User: The target is large ribosomal subunit protein bL9 from the Terrabacteria group, possibly just one domain of it. Where does this 65-residue minibinder sit on it?

Target sequence: MRVILLKDVPGTGSAGEMLEVKEGHARNYLIPRGLAMPASEGAVRSLVNQKRAVERRAERVRLEAEELIERLKGLVLEIRGRAGEGGRLFGSVTSQQVADALAKRGFAISRKQVELDEPIRIEGFYHVPIRVAPGRVVNVDLNVVGTK

Starting binder: SRSLDELEKLYLKDLGQILILSRALLNYFRTMGGSKEEIEEAEREYREAYRKYEEAKAEWIAAHQ

The two are predicted to dock like this:
Amino acid sequence: MRVILLKDVPGTGSAGEMLEVKEGHARNYLIPRGLAMPASEGAVRSLVNQKRAVERRAERVRLEAEELIERLKGLVLEIRGRAGEGGRLFGSVTSQQVADALAKRGFAISRKQVELDEPIRIEGFYHVPIRVAPGRVVNVDLNVVGTK
Amino acid sequence: SRSLDELEKLYLKDLGQILILSRALLNYFRTMGGSKEEIEEAEREYREAYRKYEEAKAEWIAAHQ
């Protein structure tokens, strides 16, 4: 019986291969488990439909990722702190405070993902690197406002 | 909500599936006597899926070293 593999099957073949297998193996194991499909006249339509469905899902996932990145890039955080002369804060703005501000805006970012070299001690505008994935950093704008 | 790392992993998985289905279509037309146009289109689709998958995979591996 000729089948098309949809997944790798150890001892039988690789995903995407068309090959001959014993009819019992195809009908009782491969096909019921979604590991293969019959290489019939309907196979082209089935493969095209499956491919289109996966392509639509991939596009939705890609758009969701792009939207998240764009929301971070467009984000301006504001953190207020008591300050003295020259805009020097009595305390400091830490990675944890930045993470907390991001969480209030609905972003799942931990303090370890906030790549501040040192706590911020002077009011002003900063570009704060956020590690959103290994090897990928997005800068978030931060306005540190001194109050008194 | 899902992290960017989770979304990229899902995208890579879907690109891999598209590649498998593109290869299956190409193998079907080559084996079952597809027209020259059908085979050439399936070859083009397979090459595109292969390129997209390999690029995304390489980026993901580089980001996770």
């Amino acid at each position: 019986m000729r089948v098309i593999l949809l997944k790798d099957v150890p001892g039988t073949g690789s995903a995407g291969e068309m090959l001959e297998v014993k009819e019992g193996h195809a009908r009782n194991y491969l096909i019921p488990r979604g590991l293969a499909m019959p290489a019939s006249e309907g196979a082209v339509r089935s493969l095209v439909n499956q491919k289109r469905a996966v392509e639509r899902r991939a596009e939705r996932v890609r758009l969701e990722a792009e939207e998240l990145i764009e929301r971070l890039k467009g984000l301006v955080l504001e953190i207020r702190g008591r300050a003295g002369e020259g805009g020097r804060l009595f305390g400091s703005v830490t990675s944890q405070q930045v993470a907390d501000a991001l969480a209030k805006r609905g972003f799942a970012i931990s303090r370890k993902q906030v790549e501040l070299d040192e706590p911020i001690r002077i009011e002003g505008f900063y570009h704060v690197p956020i590690r959103v994935a290994p090897g990928r950093v997005v800068n978030v704008d931060l306005n540190v406002v001194g109050t008194k | 909500s899902r992290s960017l790392d989770e979304l990229e992993k899902l995208y890579l998985k879907d690109l891999g599936q598209i590649l498998i289905l593109s290869r299956a279509l190409l193998n079907y037309f080559r084996t079952m006597g597809g027209s020259k146009e059908e085979i050439e289109e399936a070859e083009r689709e397979y090459r595109e899926a292969y390129r997209k998958y390999e690029e995304a995979k390489a980026e993901w591996i580089a980001a996770h070293q």

Advisor: The binder's first helix lies along a helical stretch of the target, from about V44 to I69. Its N-terminal end sits near target V132 and P134, and its far end near target G16 and M18. All structures and outcomes here are computed predictions, untested by experiment. Each variant is compared with the parent, meaning the best design so far.

User: Would L7->V/E8->Y/A24->Q be a gain or a loss for binding?

Advisor: A predicted loss. Binder L7 lies against target V61, E64 and A65, and the shorter valine no longer reaches E64. Binder Y8 settles against target A133 and P134, while position 24 trades target L47 for L6. Binder I20 and R23 also lose their packing on the target's A15 and G16. The tyrosine's new contacts apparently fail to compensate, though no single edit can be blamed.

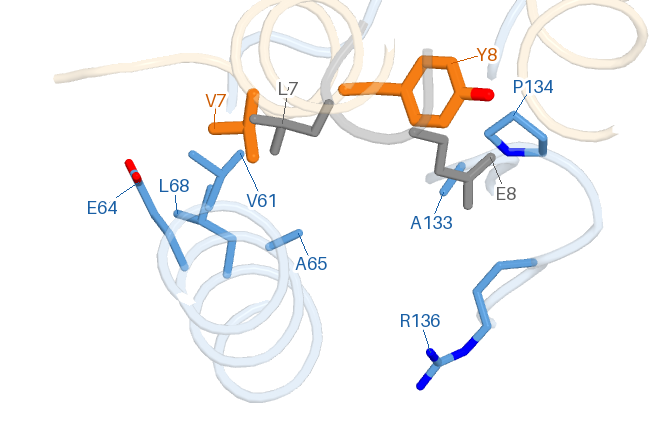
L7->V and E8->Y near target V61, E64, A65 and P134, with old side chains gray, new ones orange and target residues blue. Each close-up shows one of several predicted models, with close polar atoms joined by dashes; the description keeps to bonds found in a majority of the models.

User: What happens to binding when the binder carries D5->E/L10->M/T31->K?

Advisor: Binding is predicted to improve, and this variant becomes the parent. Binder D5 has no stable partner, whereas glutamate, one carbon longer, reaches target P134. Binder M10 and K31 keep the existing contacts with target V61 and M18, respectively. Binder L4 gains target R136, although binder Y28 loses a hydrogen bond to the target's S40 backbone. Extra contact around P134 may help, but the edits share the credit.

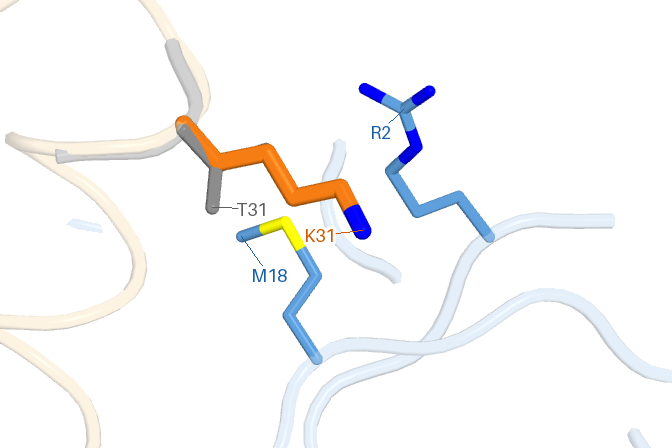
T31->K beside target R2 and M18.

User: If we swap in F29->Y, does the binder hold on any differently?

Advisor: Not really; the predicted hold is about the same, so the parent stays. Binder F29 rests on target V44, while tyrosine only grazes V44 and V48. Nearby gains and losses may cancel: binder L21 picks up target L47, for example, as binder A24 lets it go.

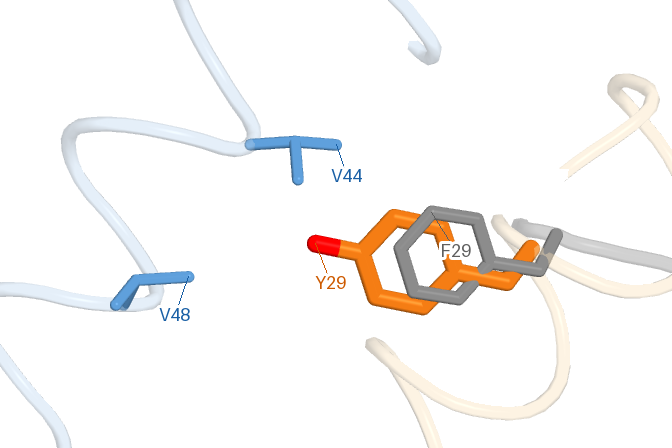
F29->Y beside target V44 and V48.

User: Is Y11->H/R23->Q/F29->I expected to increase affinity?

Advisor: No, a decrease is expected. Binder Y11 covers target A58 and R62; histidine keeps A58 and hydrogen-bonds to its backbone, but gives up R62. Binder Q23 lacks the arginine's hydrogen bond to the target's A15 backbone, and binder I29 loses target V44. Binder M32 also comes away from target R2 and M18. Each replacement is smaller, so lost reach is a plausible cause.

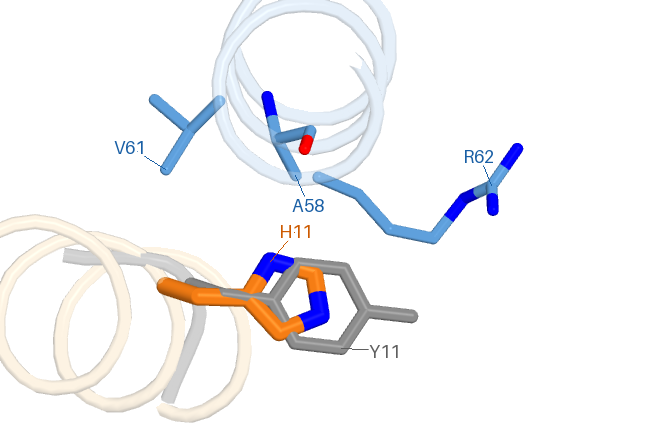
Y11->H beside target A58, V61 and R62.

User: For binding, is R23->Y an improvement or a regression over the parent?

Advisor: Neither; it is predicted to perform on par and is not kept. Tyrosine still lies against target G16 but lacks the hydrogen bond to the target's A15 backbone, and binder I20 loses target L6. This suggests that the bond is dispensable, at least when a ring covers the glycine.

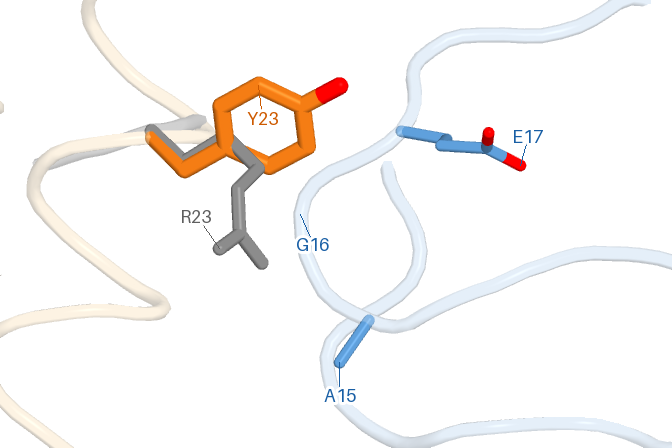
R23->Y beside target A15, G16 and E17.

User: Would L7->E/E8->T/K31->T be a gain or a loss?

Advisor: A loss, by prediction. Binder E7 leaves the leucine's patch at target V61, E64 and A65, where nonpolar surface and a like charge probably disfavor it. Binder T8 touches target P134 but cannot replace the parent's salt bridge from E8 to target R136. Binder T31 keeps target M18 and adds target R2. The binder's own R2 loses its salt bridge to target E64, so the losses cluster near the binder's N-terminus.

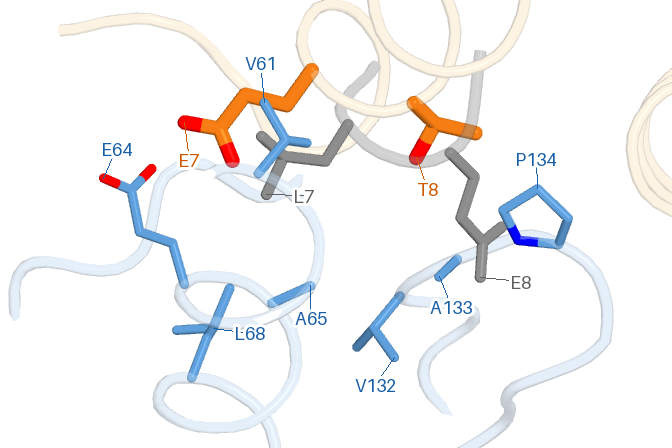
L7->E and E8->T near target V61, E64, A65 and P134.

User: What happens to binding with E8->Q/L21->V/N27->Q?

Advisor: It probably deteriorates, according to the predictions. The binder's neutral Q8 loses the salt bridge to target R136. Binder position 21 keeps target K51 but exchanges Q50 for L47, and the hydrogen bond from binder position 27 moves from the backbone of target G16 to that of M18. The lost charge pair is a reasonable suspect, though this variant does not isolate it.

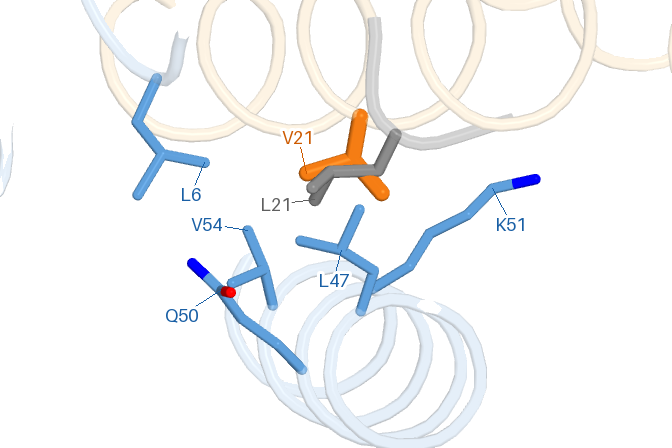
L21->V among target L47, Q50, K51 and V54.

User: With E5->Q/L7->F/L25->D swapped in, does the binder hold on differently?

Advisor: Yes, its predicted hold is far weaker. Binder L25 nestles among target V44, L47 and V48, which aspartate hardly reaches. A short, charged group facing that greasy patch is probably costly. Binder F7 keeps the leucine's contacts and adds target L68, but binder Q5 loses target P134, and binder E8 loses its bridge to target R136. The aspartate may therefore explain only part of the drop.

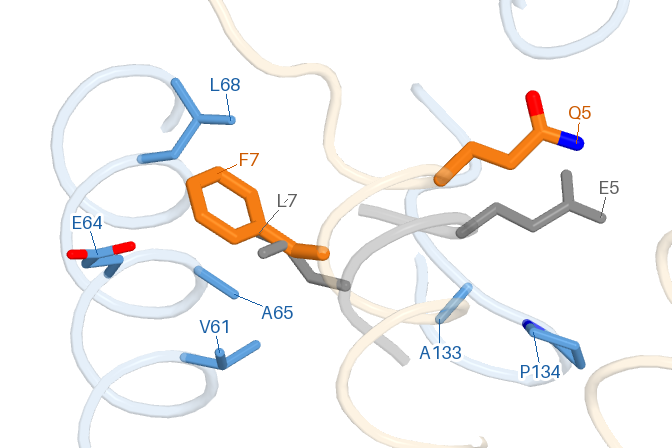
L7->F and E5->Q near target V61, A65, L68 and P134.

User: Is M32->W expected to raise affinity?

Advisor: No, it is expected to lower it. Binder M32 touches target R2 and M18, while tryptophan retains only M18. A flexible chain may follow this surface better than a rigid ring system does.

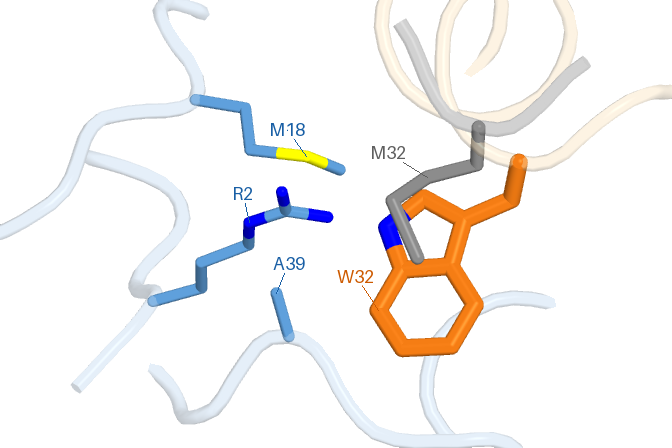
M32->W beside target R2, M18 and A39.

User: Is A24->M an improvement or a regression over the parent?

Advisor: A predicted regression. Binder A24 touches target L47, and methionine adds target I4, L6 and G16. However, binder I18, I20 and R23 lose their packing against target K51, L6 and G16, respectively. The larger side chain may prop the helix away, gaining contacts at its neighbors' expense.

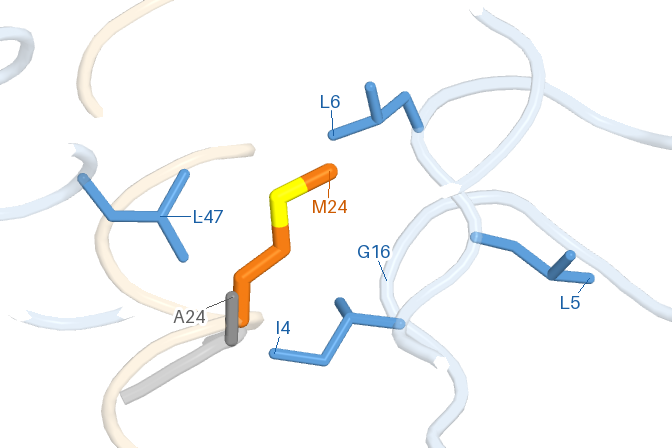
A24->M among target I4, L6, G16 and L47.

User: Would L7->Q be a gain or a loss for binding?

Advisor: A computed loss. Glutamine only brushes target V61, E64 and A65, where leucine sits snugly. Binder S1 also loses its hydrogen bond to the target's G106 backbone, and binder L4 shifts from target I69 and R136 to L68. As a lone edit, this suggests that nonpolar packing at position 7 helps seat the binder's N-terminal end.

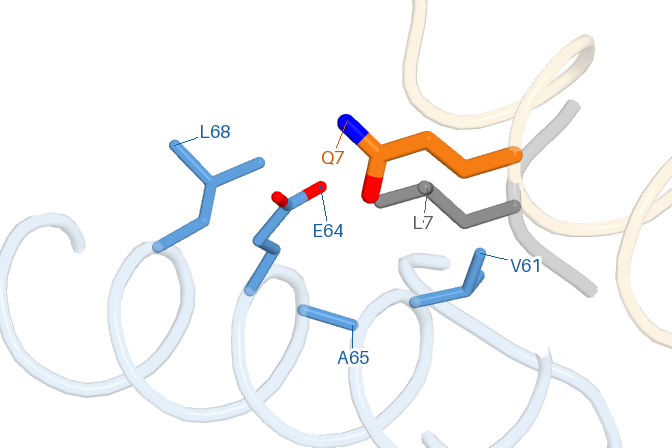
L7->Q beside target V61, E64, A65 and L68.

User: What happens when the binder carries E8->Q/Y11->N/I18->V?

Advisor: Binding is predicted to deteriorate. Binder Q8 replaces the salt bridge to target R136 with a hydrogen bond to the target's V132 backbone. Binder N11 loses the tyrosine's packing on target A58 and R62, and binder V18 keeps target V54 and E55 but drops K51. The cost may be spread along the helix.

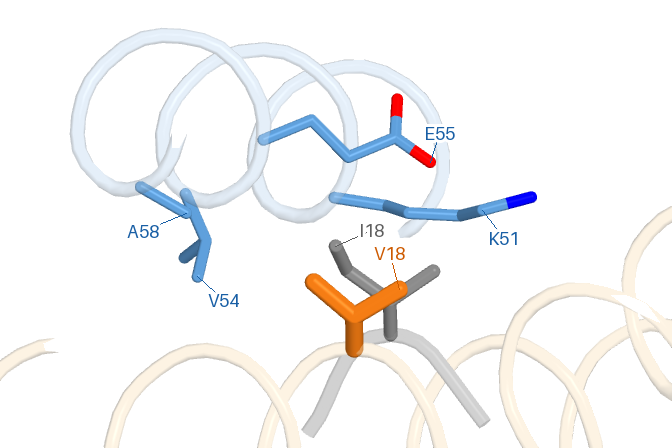
I18->V beside target K51, V54, E55 and A58.

User: If we swap in L7->P/A24->G/M32->A, does the hold change?

Advisor: Yes, the binder is predicted to lose hold. Binder P7 has none of the leucine's stable contacts, G24 loses target L47, and A32 loses target M18 and only skims target R2. Binder E8 gains a salt bridge to target R131, but binder R2 loses its own to target E64. Proline and glycine both tend to destabilize helices, which may compound the lost packing.

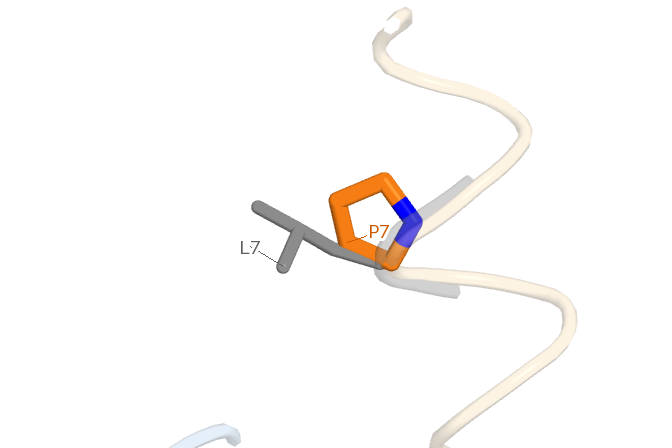
L7->P with the old binder laid onto the new pose, and no target residue close enough to be drawn.

User: Is H64->R expected to increase affinity?

Advisor: Yes, an increase is expected, and this variant becomes the parent. Position 64, on the binder's second helix, rests against target P134 with either side chain. The contacts do not explain the gain.

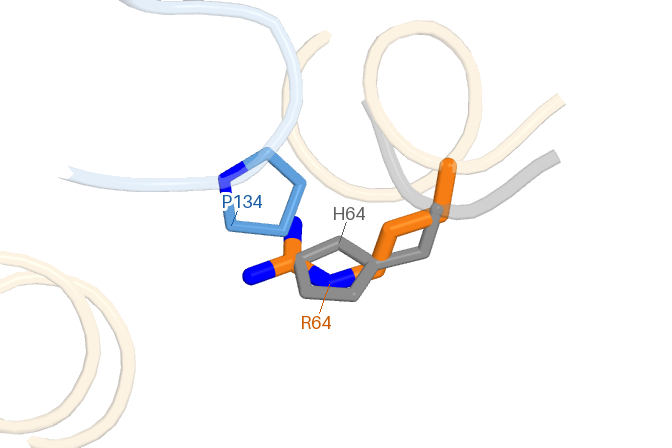
H64->R beside target P134.

User: Is E8->S an improvement or a regression over this parent?

Advisor: A modelled regression. Serine is short and uncharged, so the salt bridge to target R136 disappears. Binder E59 and A62 gain contact with target P134, but binder E5 loses it, and binder S1 loses its bond to target G106. This lone edit supports the idea that the glutamate helps anchor that end of the helix.

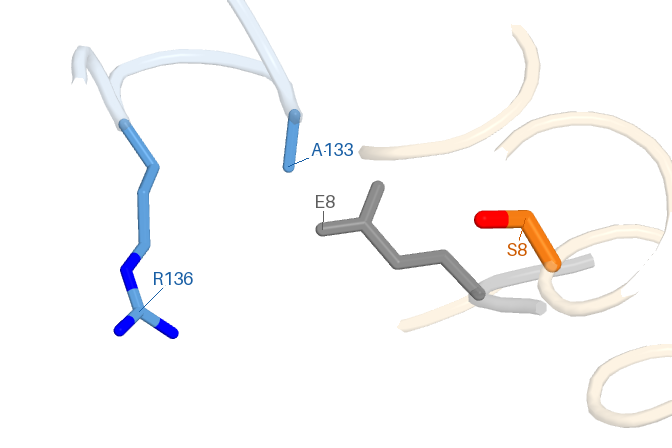
E8->S beside target A133 and R136.

User: Would E8->S/N27->T/E59->L be a gain or a loss?

Advisor: A predicted loss. Binder T27 keeps the hydrogen bond to the target's G16 backbone and adds packing on target I4, G16 and M18. Binder position 59, previously without a stable partner, now meets target A133 and P134. These additions apparently cannot offset the serine, which again removes the bridge to target R136.

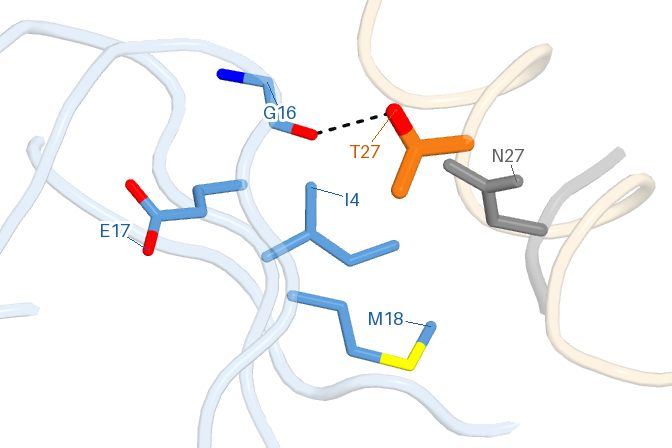
N27->T among target I4, G16, E17 and M18.

User: Which design comes out best overall?

Advisor: The one carrying D5->E/L10->M/T31->K/H64->R. It is predicted to bind better than the start, and its interface is modelled with confidence.

Final binder: SRSLEELEKMYLKDLGQILILSRALLNYFRKMGGSKEEIEEAEREYREAYRKYEEAKAEWIAARQ

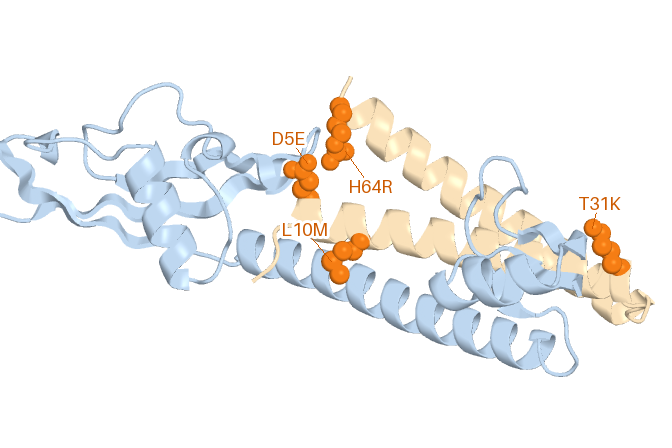
The whole final complex, with the target pale blue, the binder pale orange and side chains that differ from the start as orange spheres.

User: What does this target want from a binder?

Advisor: The predictions favor a long helix with a largely nonpolar face. Binder L7 sits against target V61 and A65, with Y11 against A58 and R62, I18 against V54, and L25 against V44, L47 and V48. Of these, only position 7 is probed alone. At the far end, they favor a small alanine at binder position 24 and a flexible methionine at 32, while 23 and 29 tolerate tyrosine.

They also favor glutamate at binder position 8, paired with target R136. Salt bridges from binder R2, D14 and E45 to target E64, R57 and K51, respectively, are present, but those positions are never edited. Binder R64 is favored on its own, and E5, M10 and K31 as a group.

The predictions argue against polar residues or proline at binder position 7, removing the charge at 8, extra bulk at 24 or 32, and probably a charge at 25. On this target, a new contact can cost more than it brings when it displaces the packing around it.